Researcher: This site mixes greasy side chains with charged ones along a helical stretch, so a binder has to cover the first kind without stranding the second. The target is a cytosolic protein from Psychroflexus, and the binder is a nanobody, numbered sequentially along its chain.

Target: MGLIDKIFGKKETEESQNPSLWKKLTSTDQINVIKDLSKDKKIIIFKHSTRCGISGMVWRQFQSKVKDREDVLYFYVDILAHRDVSDALMHEFQVIHQSPQLIILDNELVVSHASHSAINAIDF

Starting nanobody: QVQLVESGGGLVQAGGSLRLSCAASGRTSSIHAMGWFRQAPGKEREIVGAIILLVDLAYYADSVRGRVTISRDYAQNTVYLQMNSLKPEDTAVYYCAAKLYTGGRLGFRPEEFDYWGQGTQVTVSS

Predicted starting complex, target first:
Amino acid sequence: MGLIDKIFGKKETEESQNPSLWKKLTSTDQINVIKDLSKDKKIIIFKHSTRCGISGMVWRQFQSKVKDREDVLYFYVDILAHRDVSDALMHEFQVIHQSPQLIILDNELVVSHASHSAINAIDF
Amino acid sequence: QVQLVESGGGLVQAGGSLRLSCAASGRTSSIHAMGWFRQAPGKEREIVGAIILLVDLAYYADSVRGRVTISRDYAQNTVYLQMNSLKPEDTAVYYCAAKLYTGGRLGFRPEEFDYWGQGTQVTVSS
């Protein structure tokens, strides 16, 4: 079964704009779900500070790499709003927190990670 | 401890549209995924689509891909199935189902769902 990440023809609450490929991580309960999903898909996690200009610049540059691919899922964390999620990601995946930070999961394992400007050099 | 109530079924002509609703009540915070299944006479119950609530991701069966959309109303604990371009072969009883957290791999076979609605008939005339 393929993943459909767009809601085609949406009206009041669901469309009229381009759908976002990014899903928010706002609860630590979601971490086990994304680990399960990584058994079938490559998982991209972007840890982002929405109040930091450098983090915002890296985020905007990264969007050029974001494509609607059946084999990839995209998640982001607002680390200021959800420090608990950011901390849980560090604990679960053994990647020291940095911001901005990209973490790539495949089959429950971190297969790549990068921070700051290095994020935009990552292929996935 | 979870009750599911479907609505929106009925008779529609081929090429038409229907929107099914599934209202969940009870201990809904424990629900991991909600799905739509259908069963035509003489056939096995088959998945139409499902949504993983914690990450808001939807999956669809190949037989309906491009013709159905699952959406949700977070405030009312309701999941919708919008069906477009309906065909006579879409005629079936449609069931809403809910899956609780069990850990492990995500599967969408009927036996993996813990709660079921009563079903609603959809009939597509040619």
């Amino acid at each position: 079964m393929g993943l459909i990440d767009k809601i085609f023809g949406k009206k009041e609450t669901e469309e009229s704009q381009n759908p976002s490929l990014w899903k928010k991580l706002t609860s630590t309960d979601q971490i086990n779900v994304i680990k399960d999903l990584s058994k079938d898909k490559k998982i991209i996690i972007f840890k982002h500070s929405t109040r930091c200009g450098i983090s915002g610049m890296v985020w905007r540059q990264f969007q050029s790499k974001v494509k609607d691919r059946e084999d990839v899922l995209y998640f982001y964390v607002d680390i200021l709003a959800h420090r608990d999620v950011s901390d849980a990601l560090m604990h679960e995946f053994q990647v020291i927190h940095q911001s901005p930070q990209l973490i790539i999961l495949d089959n429950e394992l971190v297969v790549s990670h990068a921070s700051h400007s290095a994020i935009n050099a990552i292929d996935f | 401890q979870v009750q599911l109530v479907e609505s929106g079924g009925g008779l529609v002509q081929a090429g038409g549209s229907l929107r099914l609703s599934c209202a969940a009540s009870g201990r809904t915070s424990s629900i991991h995924a909600m799905g739509w299944f259908r069963q035509a006479p003489g056939k096995e119950r088959e998945i139409v689509g499902a949504i993983i609530l914690l990450v808001d991701l939807a999956y669809y069966a190949d037989s309906v891909r491009g013709r159905v959309t699952i959406s949700r109303d977070y405030a009312q604990n309701t999941v919708y199935l919008q069906m477009n371009s309906l065909k006579p072969e879409d005629t079936a009883v449609y069931y809403c189902a809910a899956k609780l957290y069990t850990g492990g791999r995500l599967g969408f076979r009927p036996e993996e769902f813990d709660y079921w609605g009563q079903g609603t008939q959809v009939t597509v005339s040619s």

Modeller: The structures and binding effects we discuss are all computed, not measured. Each variant is compared with the template, meaning the best design so far.

Researcher: What does Gly104→Leu do in the nanobody's CDR3? The glycine only grazes the target's Asp36 and Lys39.

Modeller: It ranks about level with the template, which stays. The binder shifts, but leucine merely brushes Asp36, so its extra carbons seem to find little to cover.

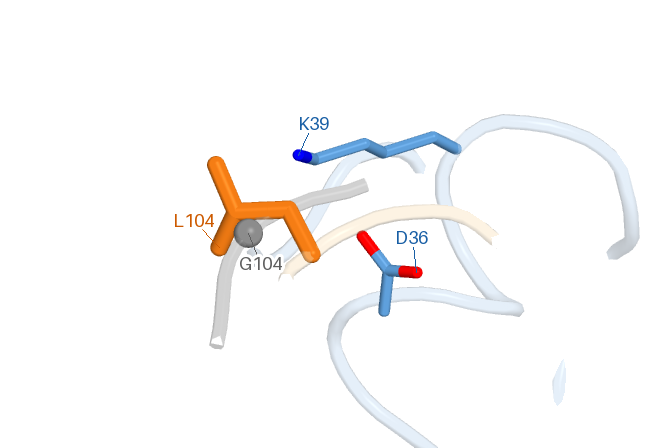
Gly104→Leu beside target Asp36 and Lys39, with the old side chain gray, the new one orange and target residues blue. These views use one predicted model apiece and draw its polar contacts as dashes; the text counts only contacts that most of the models share.

Researcher: And Leu54→Gln in CDR2? Leucine lies against target Asp29 and Val33, and its backbone hydrogen-bonds to Gln30.

Modeller: The score hardly changes, and leucine stays. Glutamine gives up Asp29 but keeps the Val33 contact and the backbone bond, suggesting that this position need not be strictly hydrophobic.

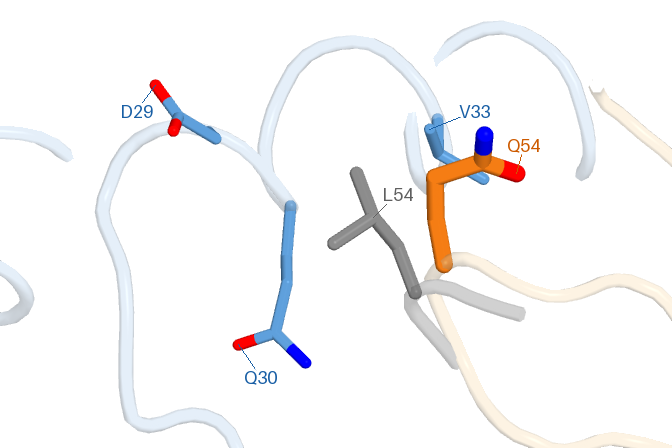
Leu54→Gln with target Asp29, Gln30 and Val33.

Researcher: Tyr59, also in CDR2, lightly touches target Leu37. What about Tyr59→Phe?

Modeller: It is predicted to leave binding much the same. Phenylalanine sits more firmly against Leu37, and binder Leu106 reaches target Asp36, but these contacts bring no net benefit, so tyrosine stays.

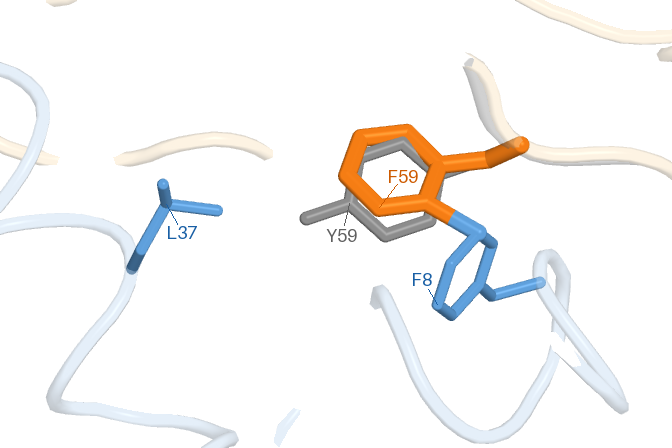
Tyr59→Phe with target Phe8 and Leu37, the old binder overlaid on the new pose.

Researcher: Ala33 in CDR1 has no lasting contact with the target. How does Ala33→Ile fare?

Modeller: It scores above the template and replaces it. Isoleucine makes no steady contact either, but the binder repositions and its Leu106 meets target Asp36. That contact also appears with Tyr59→Phe, so it is a weak explanation. The larger side chain may support the loops from within.

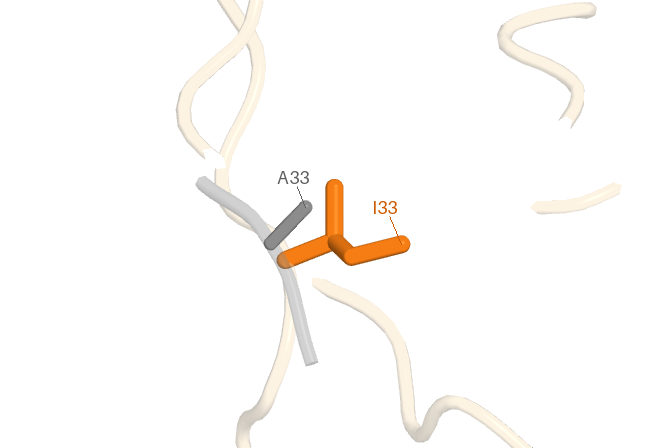
Ala33→Ile, with no target residue close enough to draw.

Researcher: Gly107 in CDR3 also lacks a steady partner on the target. What happens with Gly107→Thr?

Modeller: This variant ranks better, so the template now carries Ile33 and Thr107. The binder settles differently, yet threonine gains no lasting contact to explain the result. A branched residue in place of glycine might restrict the loop's motion.

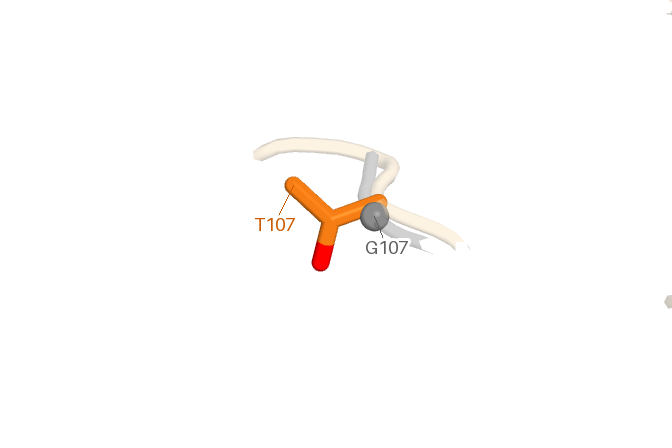
Gly107→Thr, the old binder overlaid on the new pose, with no target residue close enough to draw.

Researcher: In this template, the backbone of Gly104 hydrogen-bonds to target Asp36. What of Gly104→Tyr?

Modeller: It is inferior by the score. Tyrosine only skims Asp36 and Lys39, the backbone bond disappears, and binder Tyr101 leaves target Val33. Leucine was tolerated before that bond existed, so bulk may become costly once the loop lies this close.

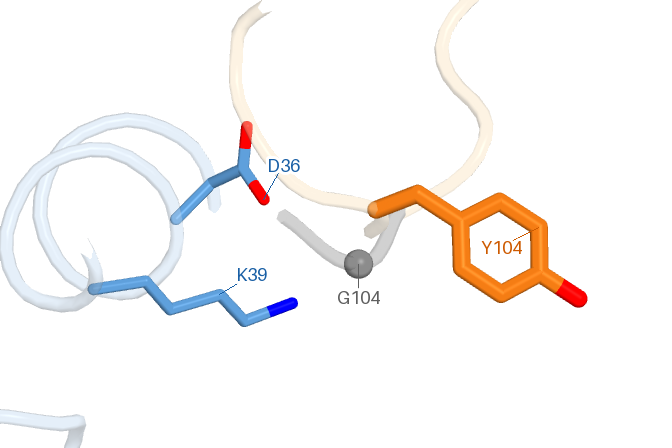
Gly104→Tyr with target Asp36 and Lys39.

Researcher: Leu54 now touches target Val33 and keeps its backbone bond to Gln30. How about Leu54→Pro?

Modeller: The mutation is predicted to impair binding. Proline keeps the bond and touches Asp29, Gln30 and Val33, while binder Leu106 gains a backbone bond to Asp40. However, binder Leu57 loses Leu37, and Tyr101 loses Val33 and its bond to the Asn32 backbone. The rigid ring probably moves the binder at those neighbours' expense.

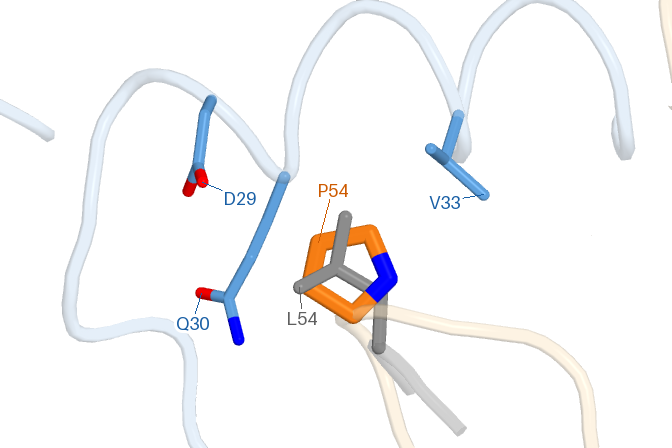
Leu54→Pro with target Asp29, Gln30 and Val33.

Researcher: Val55 in CDR2 nestles against target Gln30, Val33 and Phe75. What does Val55→Gln give?

Modeller: It scores far below the template, and no reliable bound arrangement emerges. There are no new contacts to interpret, but a longer, polar side chain is probably ill suited to this largely hydrophobic spot.

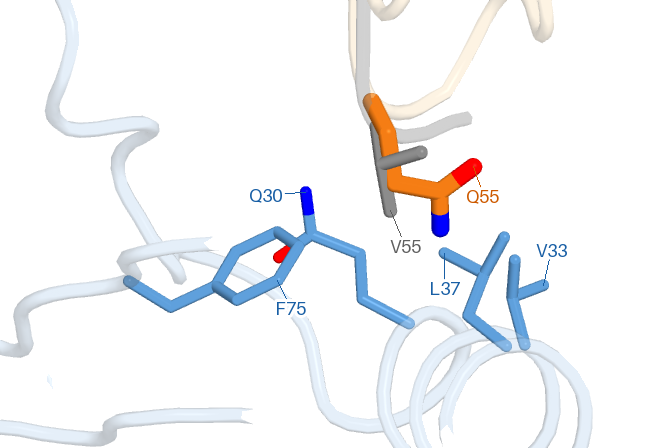
Val55→Gln overlaid on the earlier design's pose, with target Gln30, Val33, Leu37 and Phe75.

Researcher: Arg105 in CDR3 forms a salt bridge with target Asp40. And Arg105→Phe?

Modeller: That ranks worse. The ring rests against Lys39, but it cannot pair with a carboxylate, and the lost salt bridge is the likely cost.

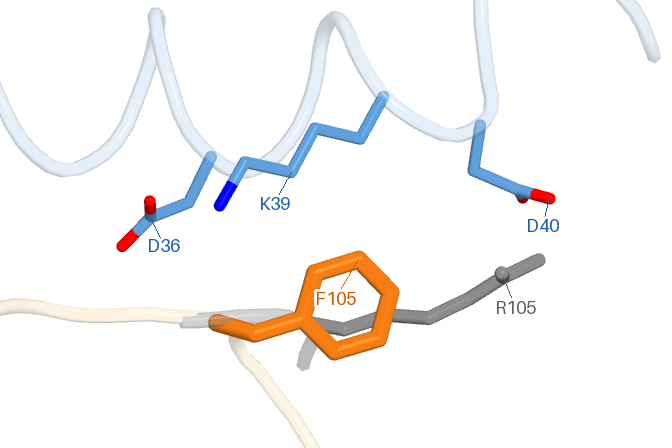
Arg105→Phe with target Asp36, Lys39 and Asp40.

Researcher: Tyr101 in CDR3 lies against target Val33 and Asp36, hydrogen-bonding to Asp36 and the Asn32 backbone. What follows from Tyr101→Val?

Modeller: Predicted binding is impaired. Valine holds no steady contact, and binder Gly104 also loses its bond to Asp36. Valine apparently lacks the reach and the hydroxyl that engage this helix.

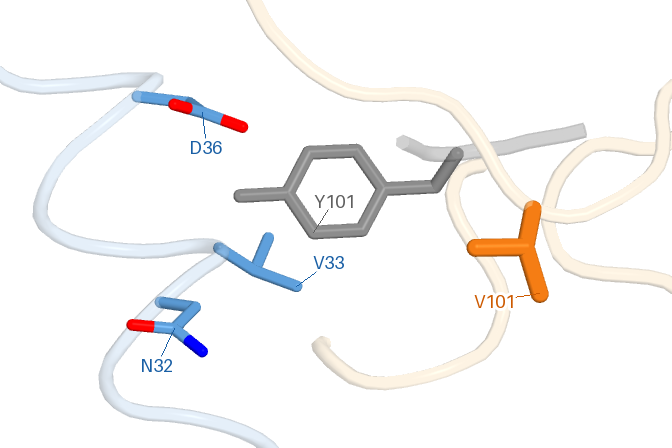
Tyr101→Val with target Asn32, Val33 and Asp36.

Researcher: Leu57 in CDR2 sits against target Leu37 and Leu73. What about Leu57→Gly?

Modeller: The variant is far inferior by the score, and its placement on the target is uncertain. Removing the side chain presumably uncovers both target leucines, and glycine may also loosen the loop.

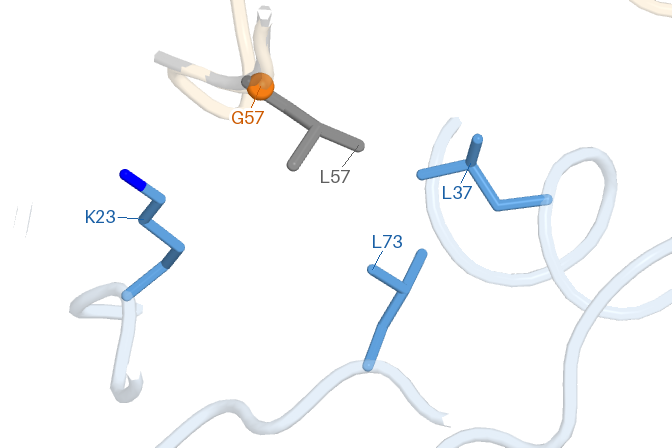
Leu57→Gly overlaid on the earlier design's pose, with target Lys23, Leu37 and Leu73.

Researcher: Ile52 in CDR2 just brushes target Val33 and Leu37. Does Ile52→Leu matter?

Modeller: It scores below the template. Leucine makes the same faint contacts, so they do not explain the drop. Isoleucine's branching may fit the nanobody's own structure better.

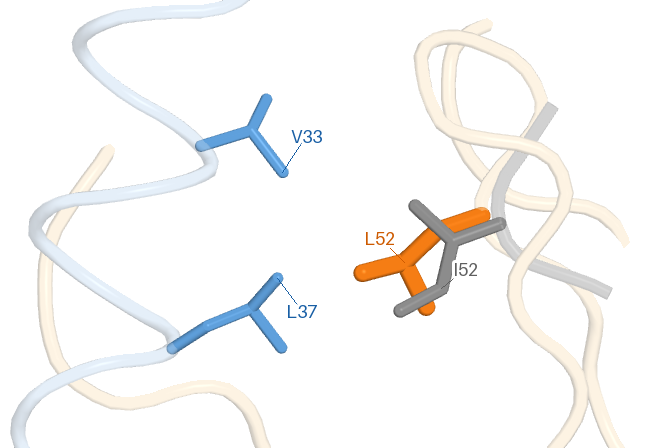
Ile52→Leu with target Val33 and Leu37.

Researcher: What does Leu54→Tyr do, given leucine's contact with target Val33 and backbone bond to Gln30?

Modeller: It ranks worse. Both interactions survive, but binder Val55 loses Gln30 and Tyr101 loses its bond to Asn32. With glutamine tolerated and both rings unfavourable, this position seems to prefer a flexible, medium-sized side chain that leaves its neighbours in place.

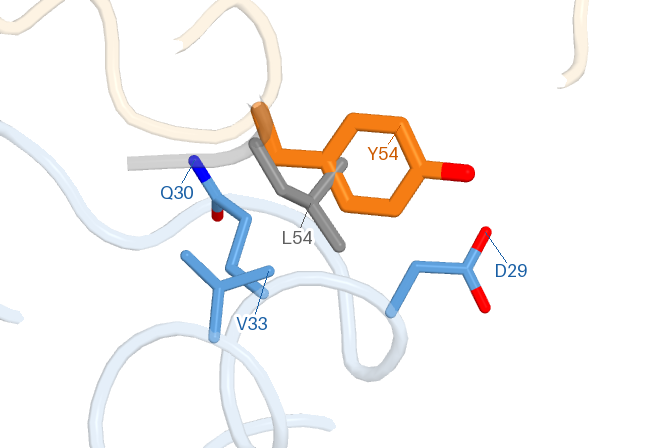
Leu54→Tyr with target Asp29, Gln30 and Val33.

Researcher: And Arg105→Tyr, at the residue that pairs with target Asp40?

Modeller: This is predicted to impair binding. Like phenylalanine, tyrosine leans on Lys39 and forfeits the salt bridge. A hydroxyl does not appear to substitute for the positive charge.

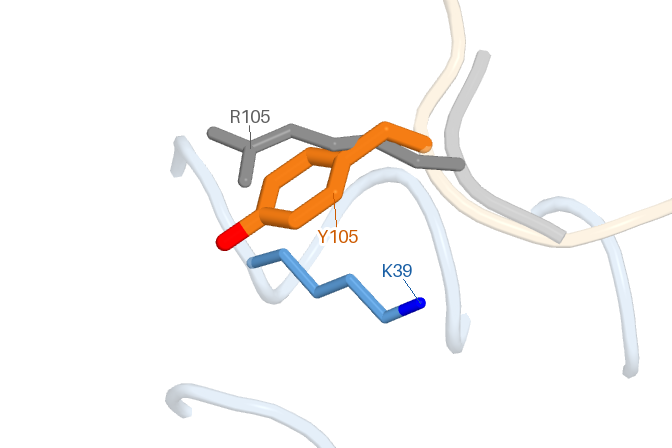
Arg105→Tyr with target Lys39, the old binder overlaid on the new pose.

Researcher: Gly103 in CDR3 makes only a glancing contact with target Asp36. How does Gly103→Arg do?

Modeller: It scores far above the template and takes its place. Arginine lies along Asn32 and Asp36 and forms salt bridges with Asp36 and Glu108. Binder His32 gains contact with target Val33, while Tyr101 gives up Val33 and its Asn32 bond. Pairing with both carboxylates probably outweighs those losses and the like charge of nearby target Lys35.

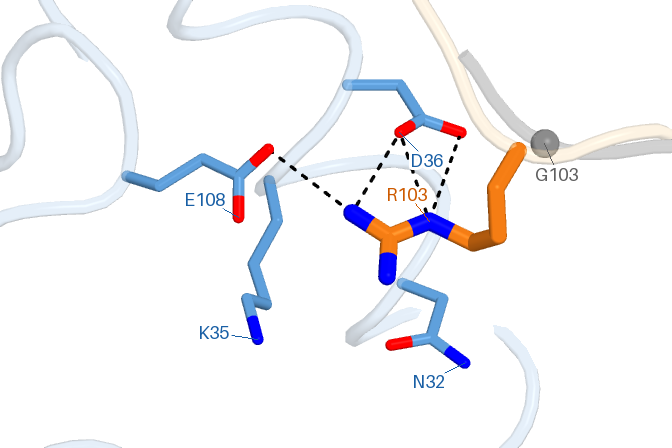
Gly103→Arg with target Asn32, Lys35, Asp36 and Glu108.

Researcher: Asp56 in CDR2 has a backbone hydrogen bond to target Lys23. What about Asp56→Glu?

Modeller: It ranks about the same, so aspartate stays. The bond persists as the binder shifts, and the longer acid seems to serve equally well.

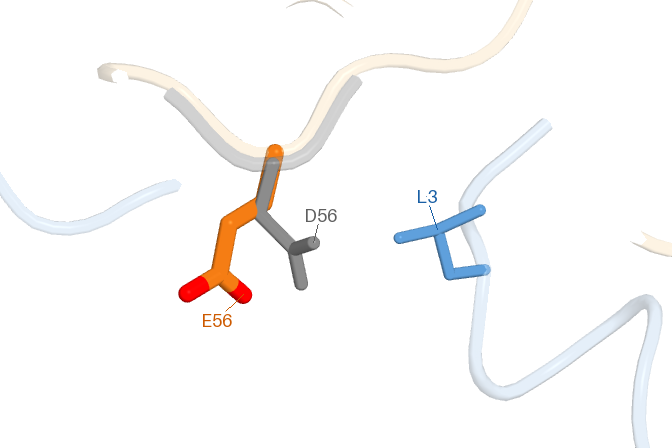
Asp56→Glu with target Leu3, the old binder overlaid on the new pose.

Researcher: And Asp56→Leu, at that same link to target Lys23?

Modeller: By the score, it is inferior. The backbone bond remains, so the contacts give no clear cause. Since glutamate is tolerated, a polar or negative side chain may suit these surroundings better.

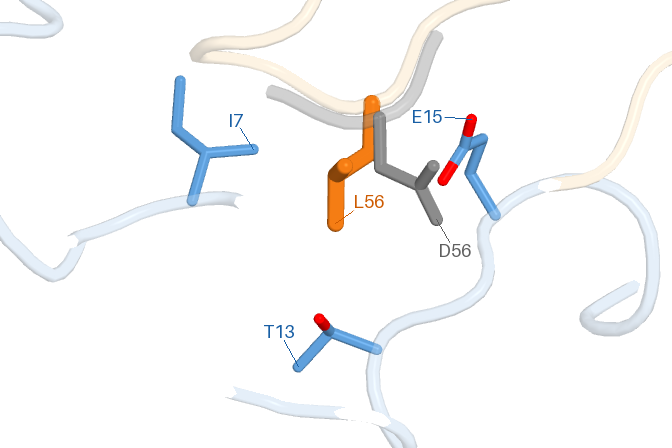
Asp56→Leu with target Ile7, Thr13 and Glu15, the old binder overlaid on the new pose.

Researcher: What happens with Leu57→Ala, where leucine covers target Leu37 and Leu73?

Modeller: The variant ranks worse. Alanine scarcely reaches either leucine, binder Leu54 loses Asp29, and Leu106 loses Asp36. A new salt bridge from binder Arg65 to target Glu70 does not compensate. Together with the glycine result, this suggests the patch needs a sizeable hydrophobic side chain.

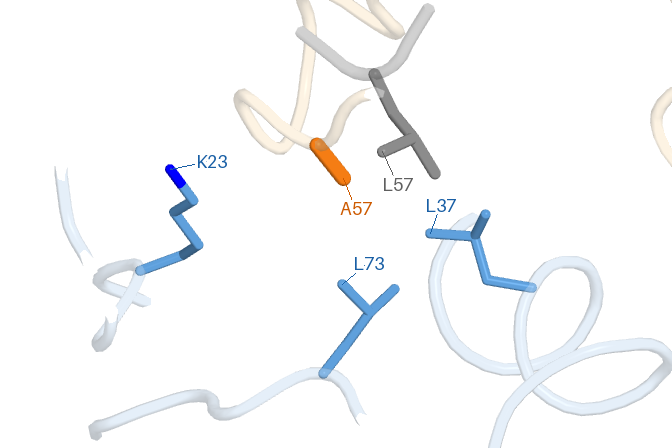
Leu57→Ala with target Lys23, Leu37 and Leu73.

Researcher: Which design is best overall, and what does this target want?

Modeller: The best carries Ala33→Ile, Gly107→Thr and Gly103→Arg. It ranks far better than the start, and its interface is predicted with confidence.

Final nanobody: QVQLVESGGGLVQAGGSLRLSCAASGRTSSIHIMGWFRQAPGKEREIVGAIILLVDLAYYADSVRGRVTISRDYAQNTVYLQMNSLKPEDTAVYYCAAKLYTRGRLTFRPEEFDYWGQGTQVTVSS

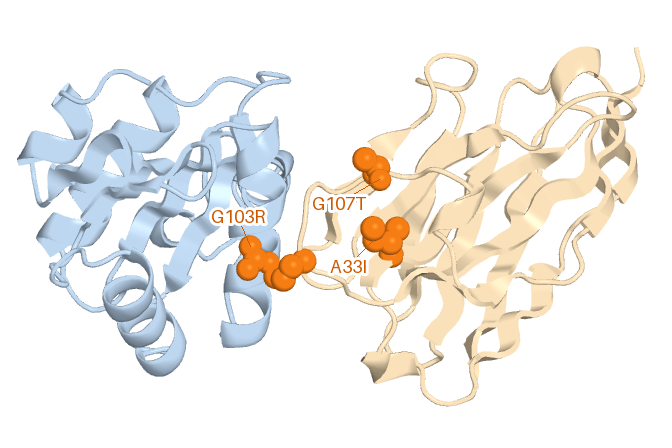
The final complex, with the target pale blue, the binder pale orange and the side chains that differ from the start as orange spheres.

Modeller: The predictions favor hydrophobic cover from CDR2 beside charge pairing from CDR3. Binder Val55 suits target Val33 and Phe75, while Leu57 covers Leu37 and Leu73. Arg103 pairs with target Asp36 and Glu108, and Arg105 with Asp40. Tyr101 and the Gly104 backbone add hydrogen bonds to Asp36.

Around that core, they favor a flexible, medium-sized residue at binder position 54, an acid at 56, isoleucine at 33 and 52, and threonine at 107, though the last three lack a clear contact explanation. The changes to avoid are a long polar side chain at 55, shrinking 57 or 101, leucine at 56, and rings at 54, 104 or 105.